Student: The target is a recombinase zinc beta ribbon domain-containing protein from Micromonosporaceae: MTTGMDVSASRGEAVTMDFPIVKRATPGRYLLRGLLSCGPCDELVIPSFSSSGRRYYGCPRRQCPRPWIPAEQTEQAVWAHVAATYAEATRDVPQDQRQALLAAVLARVSIGVRVADLHYQWR

The starting binder is a nanobody: EVQLVESGGGLVQPGGSLTLSCAASGFTSSILLMAWYRQAPGKKRELVAFISSGGGTVYMDSVKGRFTISRDNAKNSVYLQMNSLRAEDTAVYYCAAIAPGSPSASWGQGTLVTVSS

Modelled complex:
């Protein structure tokens, strides 16, 4: 199964929401909200769910061909990199406070085609 | 050379209040993040709170609602207002600062807070 909502998805479902709306802002549910951007499009990606309930980020640009970005895998990679860079500041930070720390030290993270293609803009 | 000077520690009764201060000097650019950590006897040092240059704050759950971190960017100073103090808050409190491009924090020497009747 490819990452994200299938780019070859049937036309039959295209008229409905491709980006499920999270009704309540829960800061810890999408760690990279407001920080992650699609590198090729230079657009902030938006939180979404798949129909199976998996969390993703999607590029809002209509012509963007990229599959949706797996949220958990990407979030783990970004946190690990920041934790290695700012070990003292990240030690013992509760999980629900990680977004605030990321926002304090990062201006943006750009992602290329693969999750491993992360580029960090530090504040 | 970066220096952090802490003050305000002391002996206080349970339920009391105390304000810690930390002044940072020797930085060549604005400080990105200032924080308070504490180390109780026999325990590892742990985060208490931090505050970014933009005013965003983080608190440990054990201190939320009782402690307030604030900063004065013009003075490169950070403060920790501690209210409703408990015996488990007894620790050496350390000020820390992170500047852009620095992989590790600068640390003060610590100030002792003792909460005892």

How does it sit?

Tutor: With each chain numbered sequentially, the binder's CDR2 loop lays Phe50, Ser52 and Val58 against target Leu101, Ala104 and Gln97, respectively. Leu32 in CDR1 meets target Arg123, and Ile98 in CDR3 rests on target Tyr86 and Ala89. In the framework, Tyr37 hydrogen-bonds to the backbone of target Glu88, Trp107 leans on that glutamate, and Asp61 lies near the like-charged target Asp96.

All structures, gains, losses and ties here are computed, not measured. Each step makes one replacement in the incumbent, the best binder so far.

Student: Would methionine in place of Leu32 likely compromise the binder's hold?

Tutor: Unlikely; the predicted hold stays about the same. Methionine gives up leucine's contact with target Arg123, suggesting that this contact matters little. The incumbent stays.

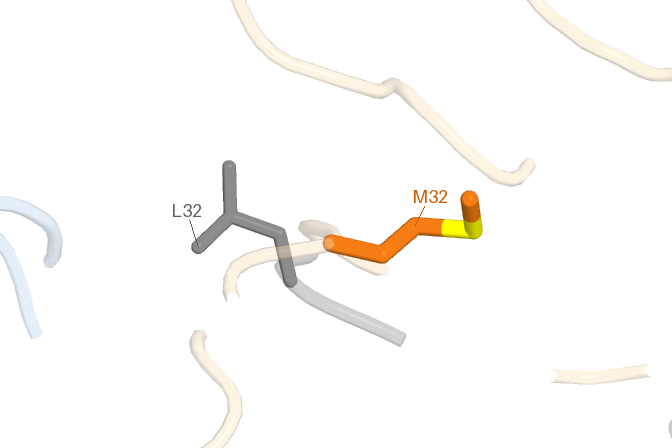
Methionine (orange) in place of Leu32 (gray, overlaid on the new pose), with no target residue (otherwise blue) near enough to draw. Throughout, dashed lines are the polar contacts of just the one model drawn; a bond that most other predictions lack is treated as absent in the text.

Student: Is the variant with leucine in place of Ser52 going to bind worse?

Tutor: Yes, worse, by prediction. Serine sits against target Ala104, whereas leucine yields no reliable pose. Space beside that helix may be limited.

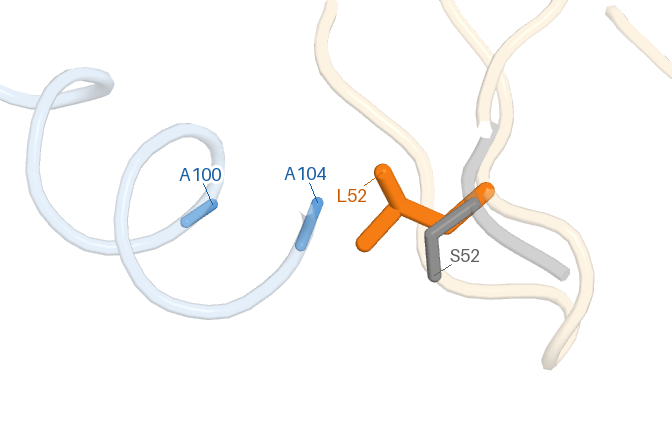
Leucine in place of Ser52, with target Ala100 and Ala104.

Student: How does aspartate in place of Gly101 alter the interaction?

Tutor: The computed interaction is diminished. This CDR3 glycine has no lasting target contact and the variant's placement is uncertain, so contacts do not explain the loss.

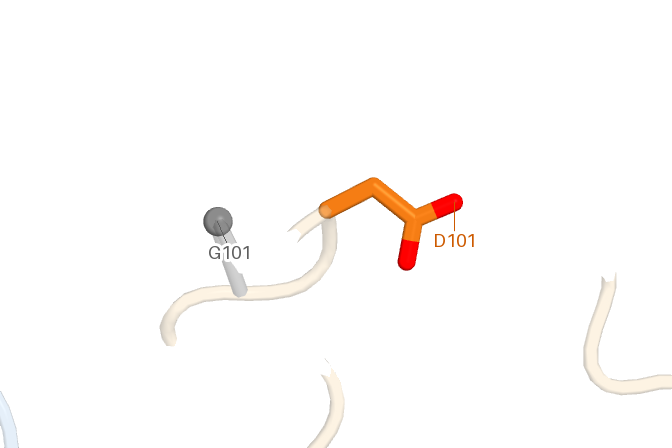
Aspartate in place of Gly101, overlaid on the earlier pose, with no target residue near enough to draw.

Student: Which binds more tightly, the incumbent or the variant with histidine in place of Val58?

Tutor: The incumbent is expected to. Valine lies against target Gln97, while the variant has no dependable pose. A larger, polar ring may fit poorly there.

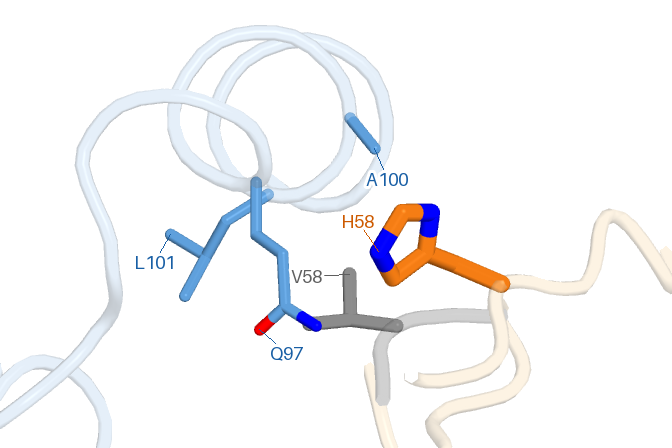
Histidine in place of Val58, with target Gln97, Ala100 and Leu101.

Student: Would the variant with tryptophan in place of Pro100 bind less well?

Tutor: Yes, less well, as modelled. This CDR3 proline only grazes target Arg123, yet the variant cannot be placed reliably. Proline's rigidity may help shape the loop.

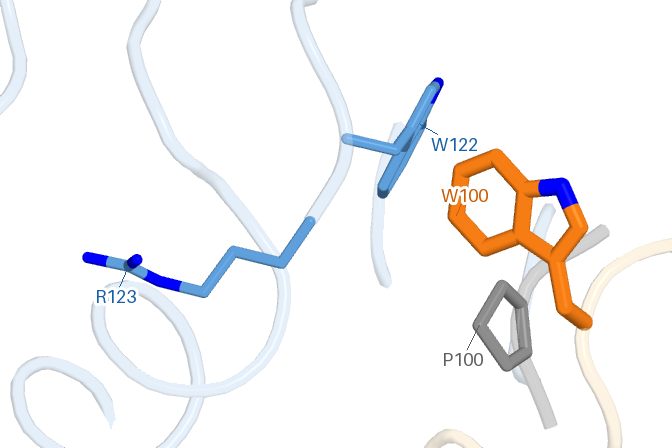
Tryptophan in place of Pro100, with target Trp122 and Arg123.

Student: Would isoleucine in place of Ser52 likely compromise the hold?

Tutor: Yes, the predicted hold weakens. Serine's fit against target Ala104 gives way to an uncertain pose, perhaps because isoleucine branches close to the backbone.

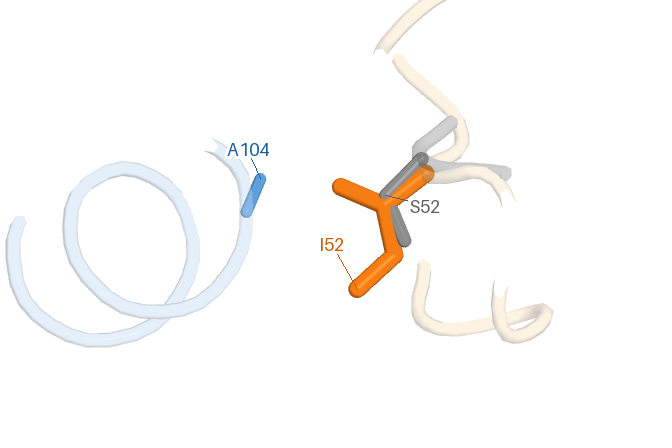
Isoleucine in place of Ser52, with target Ala104.

Student: Is the variant with tryptophan in place of Ser52 going to bind worse?

Tutor: Yes, it is expected to. No clear pose emerges, and the bulky indole plausibly cannot fit where serine meets target Ala104.

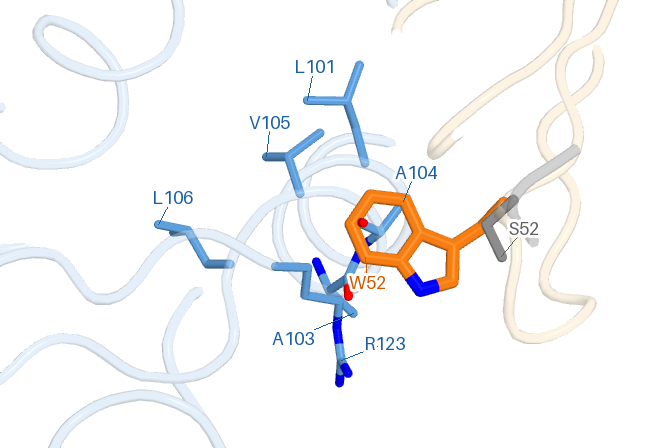
Tryptophan in place of Ser52, overlaid on the earlier pose, with target Leu101, Ala104, Val105 and Arg123 among those drawn.

Student: What does leucine in place of Pro103 do to the interaction?

Tutor: It diminishes the modelled interaction. Proline brushes target Thr85 and Tyr86, and leucine leaves the pose unresolved. With so little direct contact, an effect on CDR3's shape seems plausible.

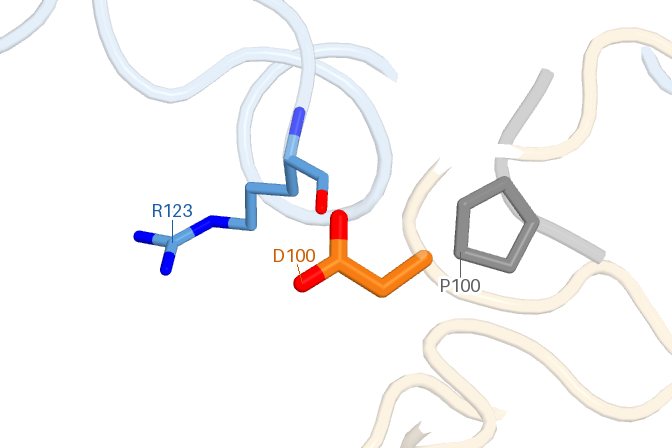
Aspartate in place of Pro100, with target Arg123.

Student: And with aspartate in place of Pro100, which binds more tightly, variant or incumbent?

Tutor: The incumbent, by prediction. Proline only skims target Arg123. Aspartate could in principle pair with that arginine, but no trustworthy pose supports a salt bridge. As with binder Pro103, the ring's constraint on the backbone may be what counts.

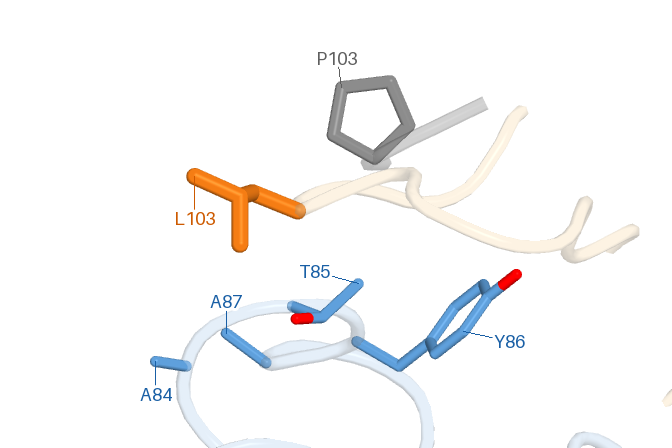
Leucine in place of Pro103, overlaid on the earlier pose, with target Ala84, Thr85, Tyr86 and Ala87.

Student: Would the variant with phenylalanine in place of Leu33 bind less well?

Tutor: Yes, less well, as computed. This CDR1 leucine lightly touches target Ala104 and Val105, and the variant's placement is doubtful. A rigid aromatic ring may crowd that helix.

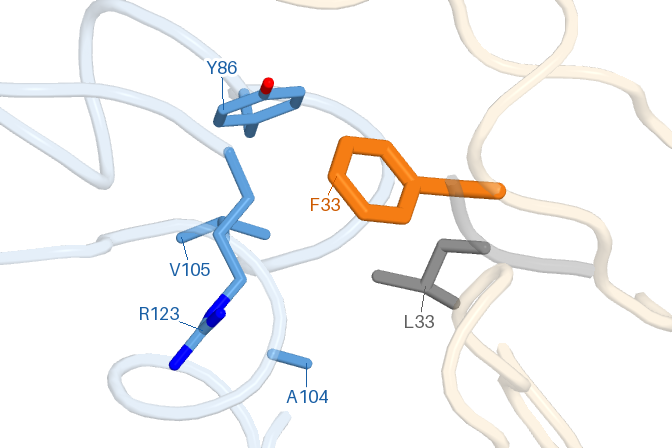
Phenylalanine in place of Leu33, with target Tyr86, Ala104, Val105 and Arg123.

Student: Would methionine in place of Ser52 likely compromise the hold?

Tutor: Yes, the modelled hold loosens, with no convincing pose. Even a flexible chain fails to stand in for serine against target Ala104. Every replacement tried here is larger and lacks the hydroxyl, so either size or polarity could matter.

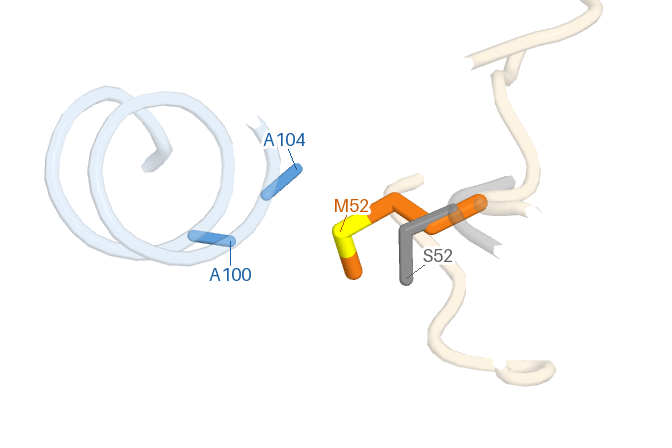
Methionine in place of Ser52, with target Ala100 and Ala104.

Student: Is the variant with leucine in place of Ile98 going to bind worse?

Tutor: No, it is predicted to bind far better, and it becomes the incumbent. Isoleucine contacts target Tyr86 and Ala89; leucine keeps only Tyr86. Elsewhere, binder Tyr59 gains a backbone hydrogen bond to target Gln97, while binder Tyr37 loses its bond to the backbone of target Glu88. The two side chains are equal in size, so moving the branch point may let the whole interface settle differently.

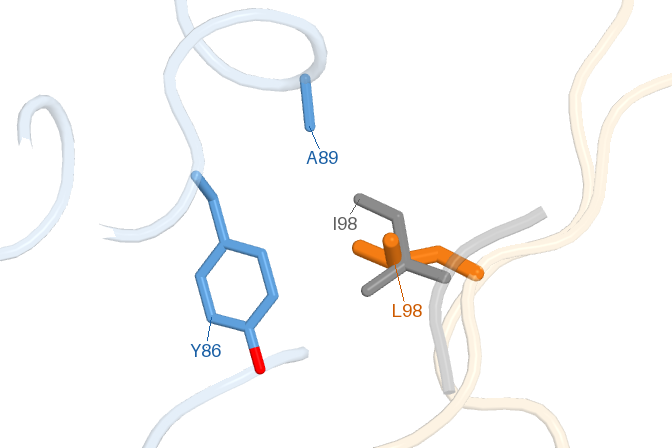
Leucine in place of Ile98, with target Tyr86 and Ala89.

Student: How does valine in place of Pro100 alter the interaction?

Tutor: The computed interaction is greatly diminished. Proline's faint contacts with target Tyr86 and Arg123 give way to an unreliable pose. Aromatic, acidic and small hydrophobic replacements all lose here, which suggests a structural role for proline.

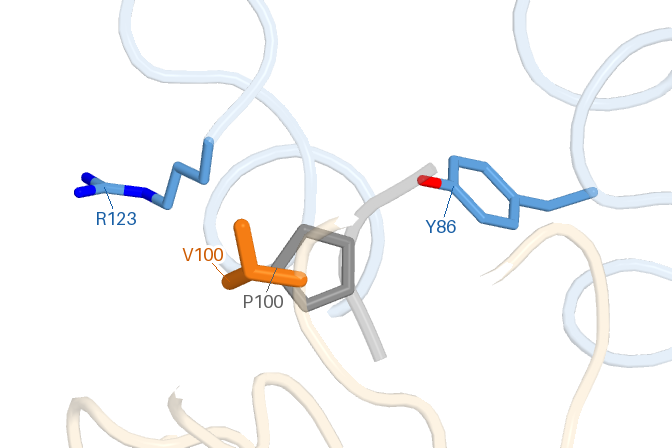
Valine in place of Pro100, overlaid on the earlier pose, with target Tyr86 and Arg123.

Student: Compare asparagine in place of Leu33 with the incumbent: which binds more tightly?

Tutor: The incumbent, by a wide predicted margin. Its leucine now rests against target Ala104, while the variant finds no clear pose. A polar amide probably suits this nonpolar patch poorly. Given phenylalanine's result, shape seems to matter too.

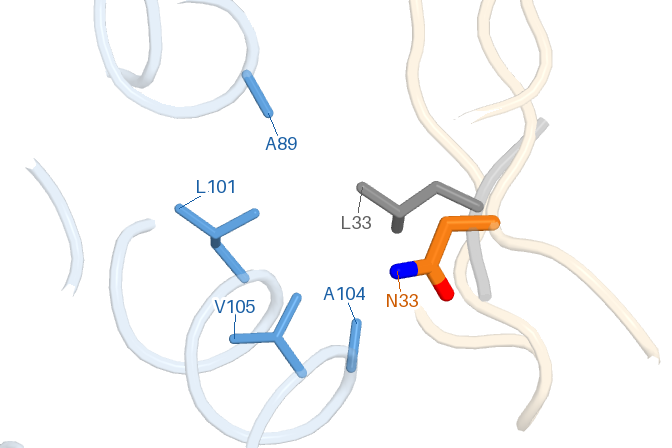
Asparagine in place of Leu33, overlaid on the earlier pose, with target Ala89, Leu101, Ala104 and Val105.

Student: Would the variant with proline in place of Leu98 bind less well?

Tutor: Yes, far less well, as modelled, and its placement is uncertain. Proline removes the side chain that lies against target Tyr86 and may also distort the start of CDR3.

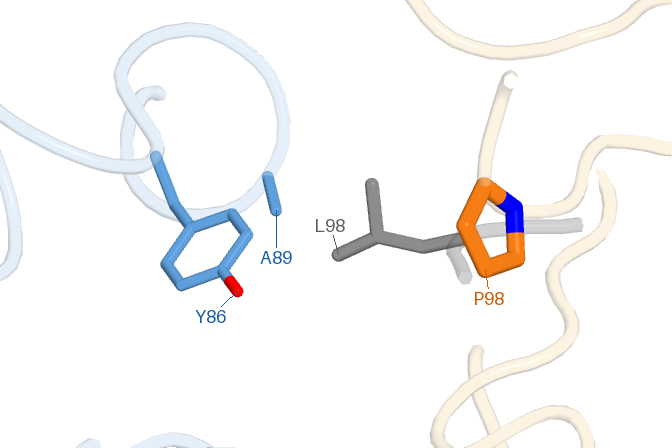
Proline in place of Leu98, overlaid on the earlier pose, with target Tyr86 and Ala89.

Student: Would alanine in place of Gly101 likely compromise the hold?

Tutor: Unlikely; the expected hold is about the same, so glycine stays. It just brushes target Tyr86, and alanine makes no persistent contact. A methyl group seems tolerable where the larger, charged aspartate is not.

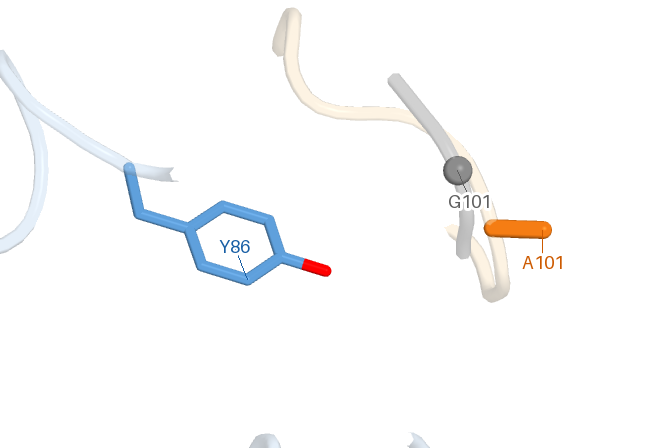
Alanine in place of Gly101, with target Tyr86.

Student: Is the variant with phenylalanine in place of Tyr59 going to bind worse?

Tutor: No, better, by prediction, and the replacement joins Leu98 in the incumbent. Both residues make the same backbone hydrogen bond from CDR2 to target Gln97, so the contacts do not explain why dropping the hydroxyl helps.

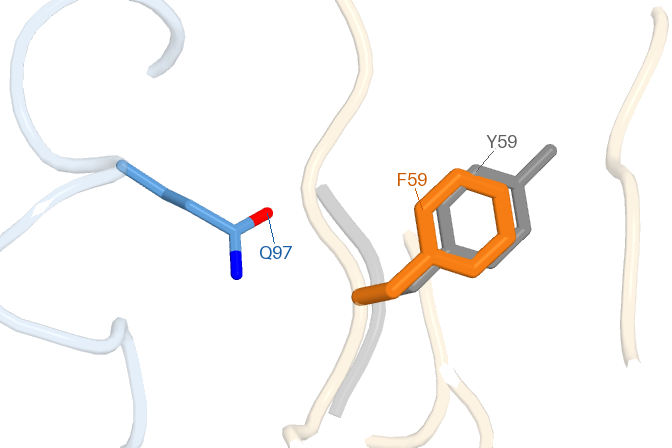
Phenylalanine in place of Tyr59, with target Gln97.

Student: How does leucine in place of Ala105 alter the interaction?

Tutor: The computed interaction is enhanced, and this variant becomes the incumbent. Alanine has no stable contact, whereas leucine nestles against target Glu88 and Ala89 and makes a backbone hydrogen bond to that glutamate. The longer nonpolar chain plausibly fills a gap between CDR3 and this helix.

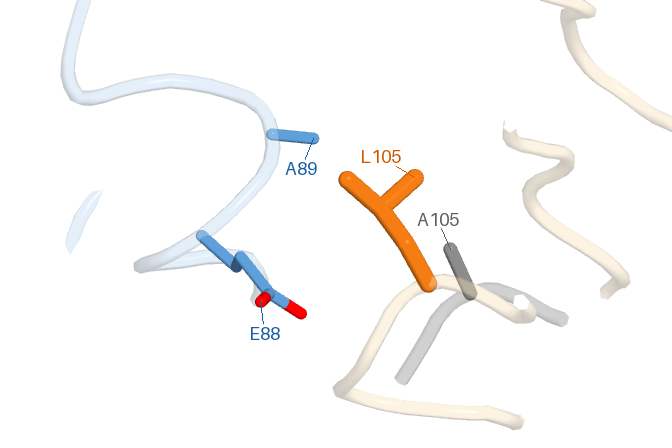
Leucine in place of Ala105, with target Glu88 and Ala89.

Student: Would the variant with lysine in place of Ser104 bind less well?

Tutor: No, about as well, as modelled, so serine stays. Both only graze target Glu88. Despite the opposite charges, no salt bridge appears, perhaps because lysine remains mostly in water.

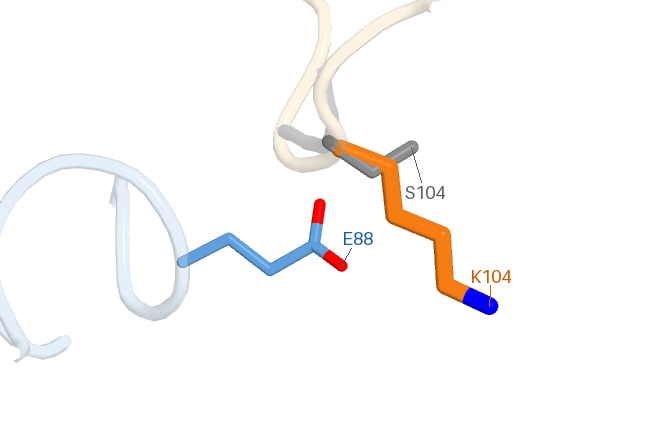
Lysine in place of Ser104, with target Glu88.

Student: Which design ranks best overall?

Tutor: The one carrying Phe59, Leu98 and Leu105: EVQLVESGGGLVQPGGSLTLSCAASGFTSSILLMAWYRQAPGKKRELVAFISSGGGTVFMDSVKGRFTISRDNAKNSVYLQMNSLRAEDTAVYYCAALAPGSPSLSWGQGTLVTVSS

It is predicted to bind far better than the start, with a confidently modelled interface.

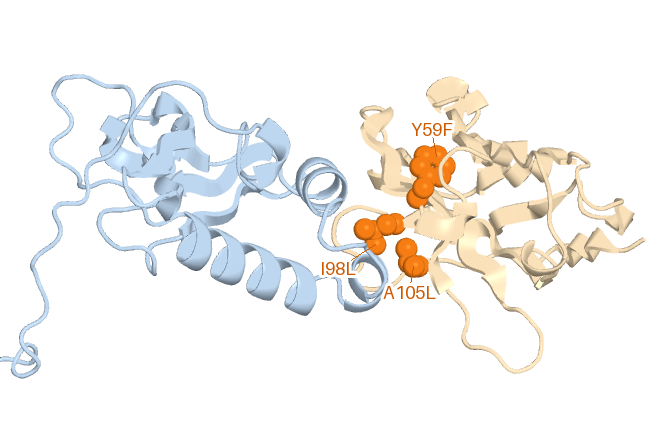
The final complex, target pale blue and binder pale orange, with the changed side chains Phe59, Leu98 and Leu105 as orange spheres.

Student: What does this target want from a binder?

Tutor: The predictions favor well-fitted nonpolar side chains backed by backbone hydrogen bonds. In CDR3, that means Leu98 against target Tyr86 and Leu105 against target Glu88 and Ala89, with framework Trp107 also touching and hydrogen-bonding to that glutamate.

In CDR2, aromatic Phe50 covers target Ala100 and Leu101, small Ser52 meets target Ala104, compact Val58 contacts target Val93 and Gln97, and Phe59 is preferred over tyrosine. Framework Arg45 and Leu47 add backbone hydrogen bonds to target Arg91 and Asp92. Binder Asp61 remains near target Asp96, a possible repulsion that no step tests.

The predictions argue against bulk at binder position 52, histidine at 58, aspartate at 101 and proline at 98. They favor keeping the binder's Leu33, Pro100 and Pro103, however modest their direct contacts look.